# Nanobody substitutions against a bacterial acetyltransferase

A tyrosine on one helix of this bacterial acetyltransferase marked the binding site, its ring met by both CDR2 and CDR3 of the starting nanobody. All structures and outcomes described here were predicted by computation, and none was checked in the laboratory.

Target sequence: MQEIVALSRDHDRSRFDCGVPELNAFLKATARQHIEKGISRTFVLTDQERPAVISGYFTLTLCEVRVDHLPAEYAKKYPQHGLPAVRLAKLAVSKKHQGRGFGSLLLTEAIHRTVLIAEQAGLIGLFVDAKNKQAQSFYEYFGFIPLSNQTLQLFLPFATLEKLNKK

Starting binder: EVQLVESGGGLVQPGGSLRLSCAASGFILRYFVMSWVRQAPGKGLEWIGRIFARDLILYNPSLKSLVTISRDNSKNTLYLQMNSLRAEDTATYYCARVDVQKDDVGFIWGQGTTVTVSS

Numbering runs sequentially along each chain, without an antibody scheme, which makes that tyrosine the target's Tyr141. Each step substituted binder residues in the running best, initially the starting design.

## Step 1: F32N and L56I

In CDR1, Phe32 lay against target Arg100 and Gly101, while Leu56 in CDR2 touched target Thr108 and Leu164. Replacing both lowered predicted affinity. The variant could not be placed reliably, so the loss of an aromatic ring and the altered branching at 56 both remained possible causes.

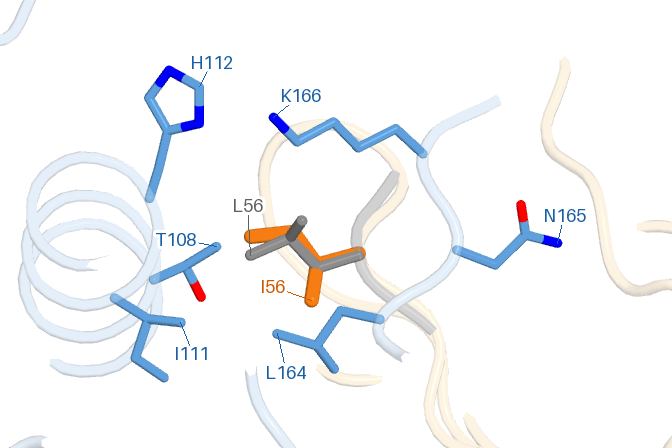
L56I overlaid on the earlier pose near target Thr108 and Leu164, with the old side chain gray, the new one orange and target residues blue. These views use one predicted model apiece and draw its polar contacts as dashes; the discussion ignores those that don't recur across predictions.

## Step 2: A53V, L56K and V105F

Binder Ala53 shared target Thr108 with binder Leu56, and Val105 in CDR3 rested on target Ser137 and Tyr141. Predicted affinity was lower, and no dependable pose emerged. Lysine may have put a charge on a largely nonpolar surface, though either of the other enlarged side chains could have caused crowding.

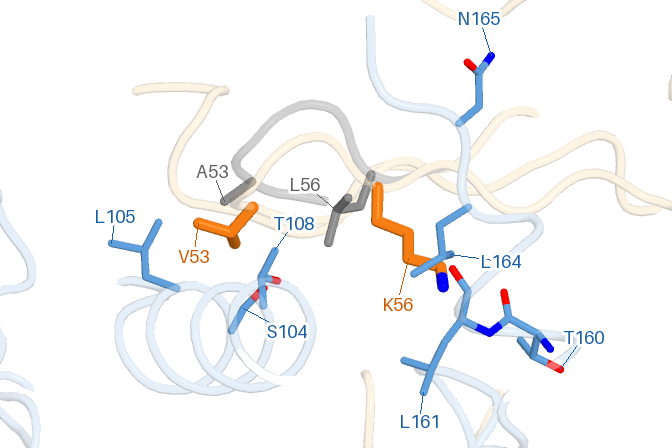
L56K and A53V overlaid on the earlier pose, near target Leu105, Thr108 and Leu164.

## Step 3: L56M

Binder Leu56, still touching target Thr108 and Leu164, was now changed alone. Predicted affinity was far higher, and the variant became the running best.

Met56 kept both contacts and also reached target Ile111 and His112. Methionine is longer than leucine and unbranched, which probably let it follow the helix surface more closely. Elsewhere, binder Arg54 settled against target Thr108, while binder Gln101 lost its backbone hydrogen bond to target Gln134.

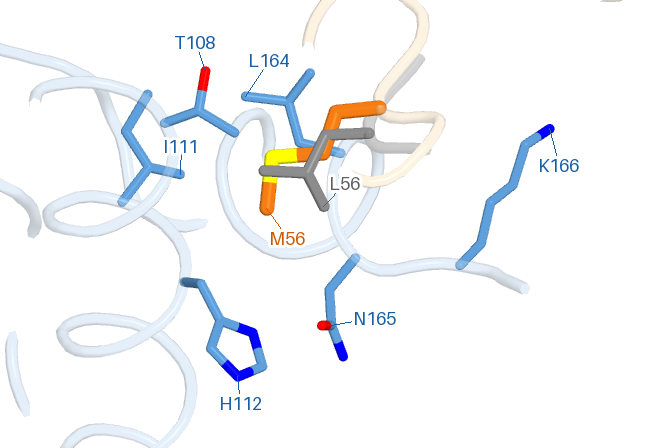
L56M with target Thr108, Ile111, His112 and Leu164.

## Step 4: R30S, V98L and D103G

Binder Arg30 grazed target Leu105. In CDR3, Val98 leaned on target Tyr141, and Asp103 made a backbone hydrogen bond to target Gln134. The substitutions gave higher predicted affinity, and all were carried forward.

Leu98 now touched target Phe138 as well as Tyr141, while Ser30 and Gly103 kept their predecessors' contacts. Fuller packing against the aromatic rings was a plausible reason, although V98L was never tested alone.

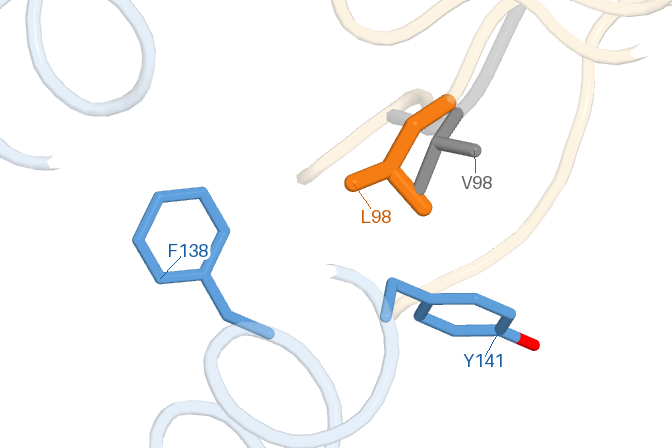
V98L beside target Phe138 and Tyr141.

## Step 5: K102G

Lys102 in CDR3 had no lasting contact with the target. With glycine there, predicted affinity was essentially unchanged, and the running best kept lysine. Glycine made no stable contact either, suggesting that this side chain contributed little.

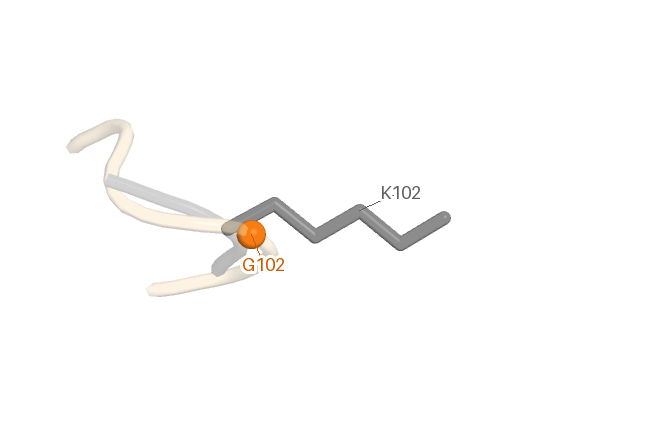
K102G, with no target residue near enough to draw.

## Step 6: D55S, M56E and L58A

Within CDR2, Asp55 touched target Lys167, Met56 spanned target Thr108, Ile111, His112 and Leu164, and Leu58 also met that leucine. Predicted affinity came out far lower, with no trustworthy pose. Burying a carboxylate in place of methionine would probably be costly, and shortening the neighbours may have added to the loss.

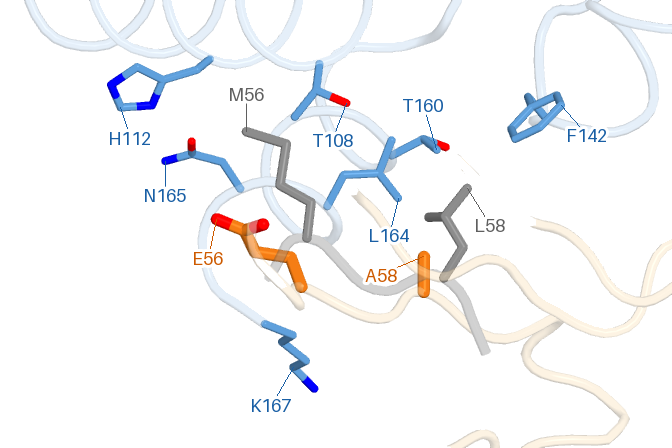
M56E and L58A with target Thr108, His112, Phe142 and Leu164.

## Step 7: M56F, Q101T and V105I

Binder Met56 covered the patch around target Ile111. In CDR3, Gln101 brushed target Gln134, and Val105 contacted target Gln134, Ser137 and Tyr141. This combination had lower predicted affinity.

Phe56 retained methionine's partners, but Thr101 made no stable contact and Ile105 kept only target Ser137. Binder Val33, Ser35 and Arg50 gained interactions with target Tyr141, while binder Phe52 lost touch with it. Poorer CDR3 packing may have contributed.

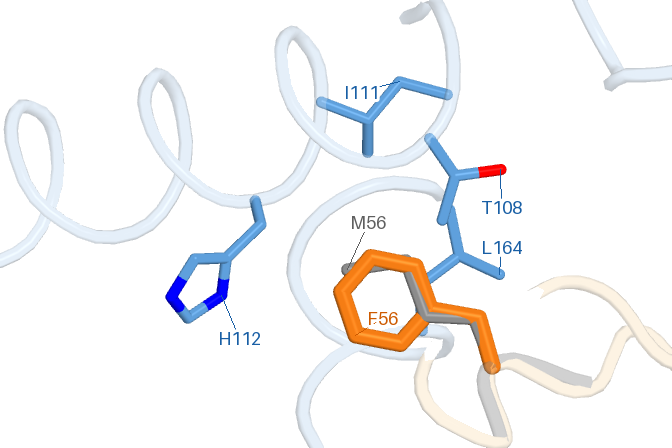
M56F with target Thr108, Ile111, His112 and Leu164.

## Step 8: F52L, L58F and V100T

Binder Phe52 lay against target Tyr141 and Phe142, Leu58 against target Leu164, and Val100 against target Gln134. The result was lower predicted affinity.

Leu52 kept only target Phe142. Yet Phe58 spread over target Phe142, Gly143, Thr160 and Leu164, and Thr100 touched target Phe138 and made a backbone hydrogen bond to target Gln134. Losing the ring at 52 may have outweighed these additions, a reminder that broader contact need not mean better fit.

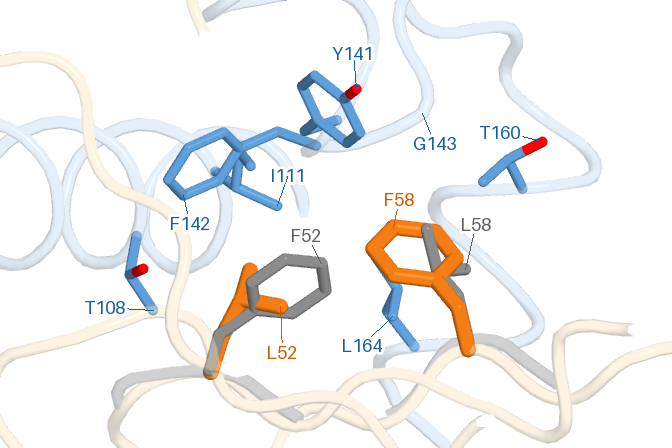
L58F and F52L with target Tyr141, Phe142, Thr160 and Leu164.

## Step 9: M56F and F107L

Binder Met56 sat by target Ile111 and His112, and Phe107 in CDR3 touched target Tyr141. Predicted affinity stayed about level, so the running best stood.

Both new side chains kept the old partners. Contacts around target Tyr141 rearranged much as in step 7, so neither that shift nor Phe56 seemed sufficient to explain the earlier drop.

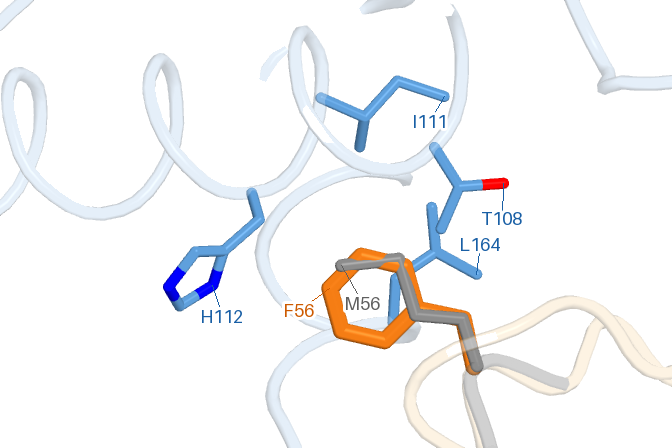
M56F amid target Thr108, Ile111, His112 and Leu164.

## Step 10: A53P

Ala53 in CDR2 rested on target Thr108. Proline made little difference to predicted affinity and was not retained. Its ring reached target Ser104 and Leu105 as well, so there appeared to be room for it, but the added contact brought no clear benefit.

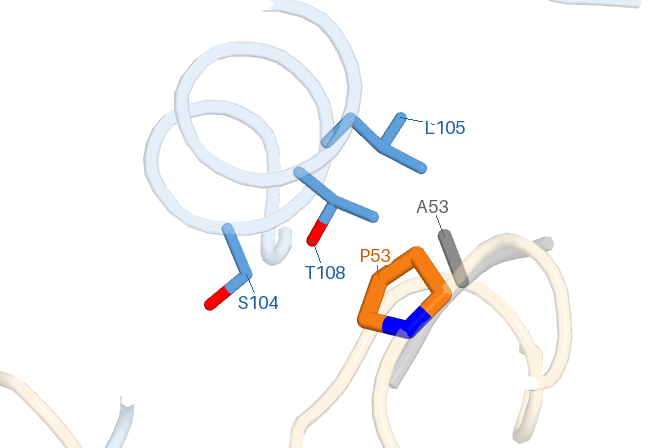
A53P beside target Ser104, Leu105 and Thr108.

## Step 11: Y31F and R54P

Tyr31 in CDR1 nestled against target Gln2, Phe102 and Leu105. Binder Arg54 lay along target Thr108 and His112, hydrogen-bonded to that histidine and formed a salt bridge with target Glu109. Predicted affinity was far lower after the substitutions.

No reliable pose was found. Proline cannot supply arginine's charge or hydrogen bonds and may have distorted CDR2, but the missing tyrosine hydroxyl could also have mattered.

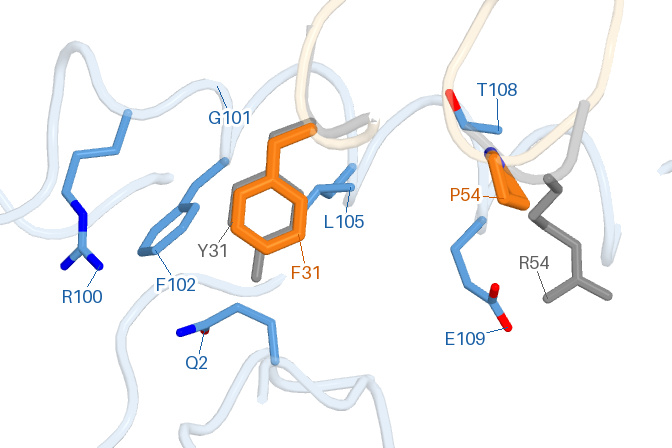
Y31F and R54P overlaid on the earlier pose, with target Gln2, Phe102, Leu105 and Glu109.

## Step 12: F32R and G103D

Binder Phe32 covered target Arg100 and Gly101, and binder Gly103 made a backbone hydrogen bond to target Gln134. Changing the pair left predicted affinity lower.

Arg32 kept those partners and hydrogen-bonded to the backbone of target Gly99. However, Asp103 only skimmed target Gln134, and binder Arg54 left target Thr108. These losses, or a positive charge beside target Arg100, might have offset the new bond.

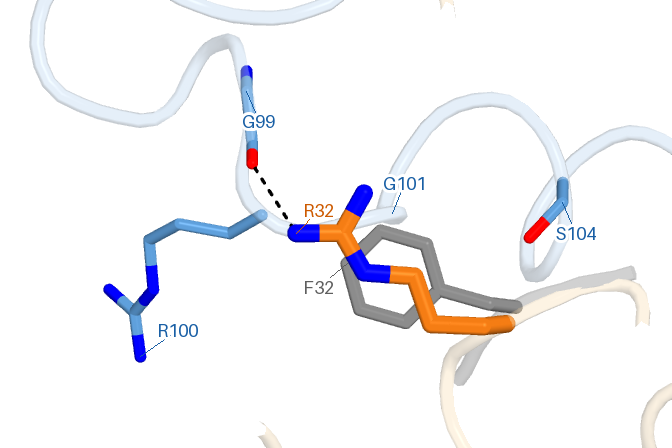
F32R with target Gly99, Arg100 and Gly101.

## Step 13: Q101T and D104E

Gln101 and Asp104 in CDR3 each made only glancing contact with target Gln134. Predicted affinity was higher with the new pair, and both substitutions entered the running best. Thr101 had no persistent contact and Glu104 remained at the margin, so the contacts did not explain the gain.

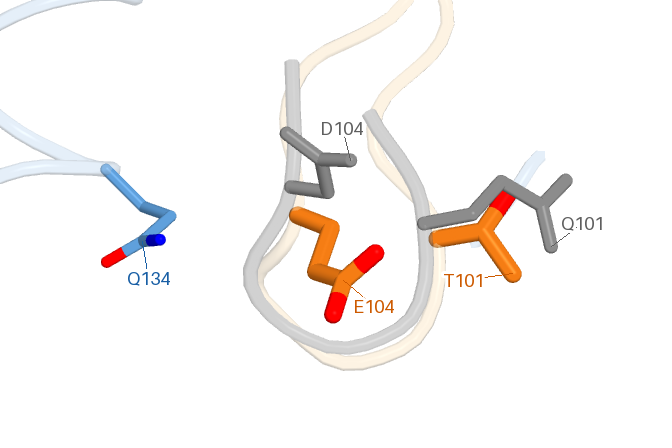
D104E and Q101T near target Gln134.

## Step 14: Y31N and V33I

In CDR1, Tyr31 met target Gln2, Phe102 and Leu105, and Val33 met target Phe142. Far lower predicted affinity followed.

Asn31 hydrogen-bonded to the backbone of target Arg100 and touched target Gly101 and Leu105, but no longer reached tyrosine's other partners. Ile33 kept valine's contact, while binder Leu98 lost target Phe138. The likeliest reading was that a small amide could not replace the ring's packing.

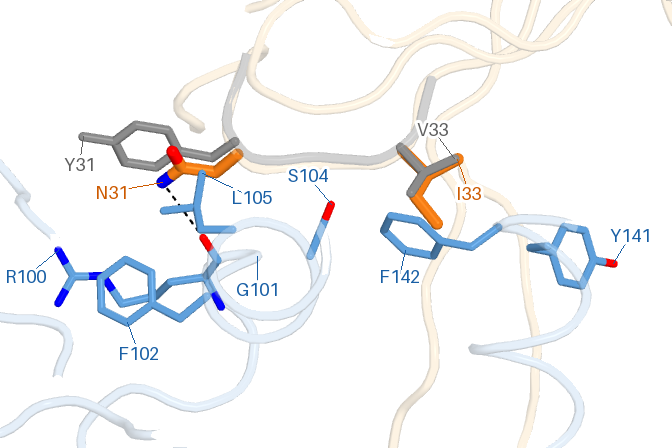
Y31N and V33I with target Arg100, Phe102, Leu105 and Phe142.

## Step 15: Y31M, R54W and V105H

This step involved every CDR: Tyr31 by target Phe102, Arg54 paired with target Glu109, and Val105 on target Ser137 and Tyr141. The variant's predicted affinity was far lower, and its placement was uncertain. Tryptophan cannot form the salt bridge, a plausible cost that could not be separated from the other changes.

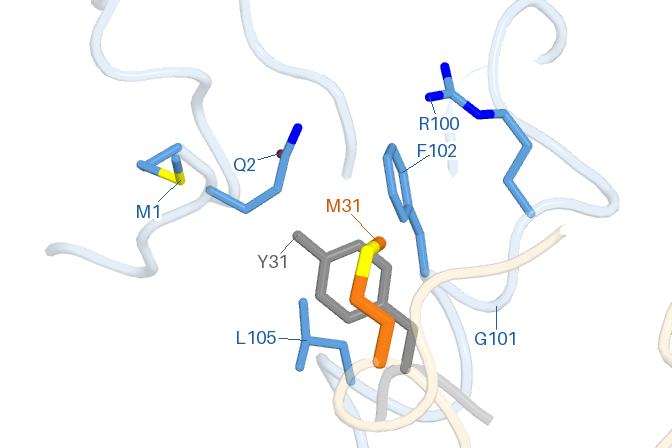
Y31M with target Gln2, Phe102 and Leu105.

## Step 16: Y31L, D55W and G103H

Binder Tyr31 adjoined target Gln2, Phe102 and Leu105, Asp55 touched target Lys167, and Gly103 by now only grazed target Gln134. Again predicted affinity was far lower. Without a dependable pose, lost aromatic packing and added bulk in CDR2 and CDR3 were only candidate explanations.

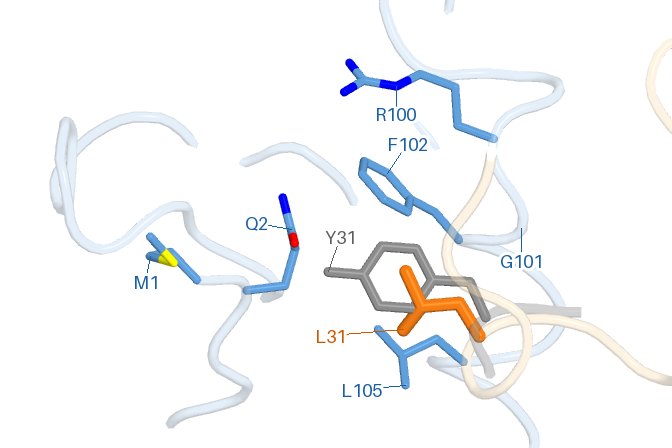
Y31L near target Gln2, Phe102 and Leu105.

## Step 17: Y31L and F32L

Together, binder Tyr31 and Phe32 covered target Gln2, Arg100, Gly101, Phe102 and Leu105. Leucines in their place gave far lower predicted affinity.

Both leucines scarcely reached the target, and binder Leu58, Leu98 and Val105 lost contacts too. Hydrophobicity alone seemed insufficient here, probably because flat rings offer reach and surface that leucine lacks.

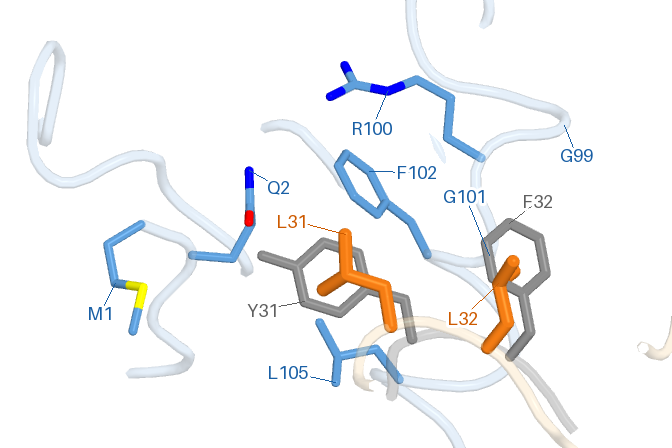
Y31L and F32L with target Gln2, Arg100, Gly101, Phe102 and Leu105.

## The final design and what the target favored

The overall best came from step 13 and carried R30S, L56M, V98L, Q101T, D103G and D104E. Its predicted affinity was far higher than the starting design's, and its interface was modelled with confidence.

Final binder: EVQLVESGGGLVQPGGSLRLSCAASGFILSYFVMSWVRQAPGKGLEWIGRIFARDMILYNPSLKSLVTISRDNSKNTLYLQMNSLRAEDTATYYCARLDVTKGEVGFIWGQGTTVTVSS

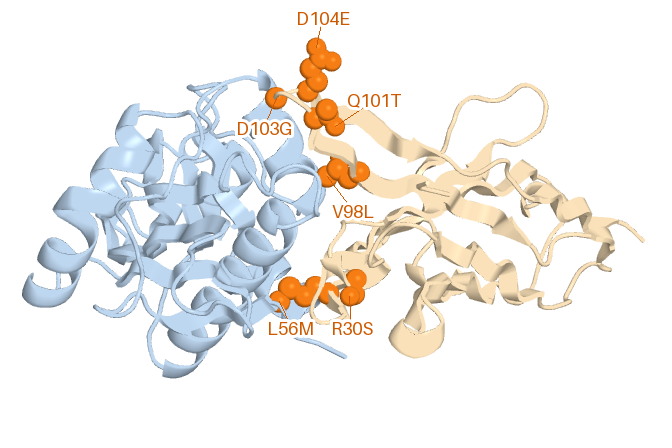
The final complex, with the target pale blue, the binder pale orange and side chains that differ from the start as orange spheres.

The predictions favored a long, nonpolar side chain at binder position 56, reaching target Thr108, Ile111, His112 and Leu164. Methionine gave the only gain traceable to one substitution, and phenylalanine appeared tolerable. The target's aromatic patch of Phe138, Tyr141 and Phe142 suited hydrophobic packing from binder Val33, Phe52, Leu58, Leu98, Val105 and Phe107, alongside Arg50.

On the evidence of combined substitutions, the predictions also favored keeping binder Tyr31 and Phe32 as aromatic residues and binder Arg54 opposite target Glu109 and His112. They weighed against charge at binder position 56, larger residues at 105, and trading existing ring packing or the salt bridge for new contacts.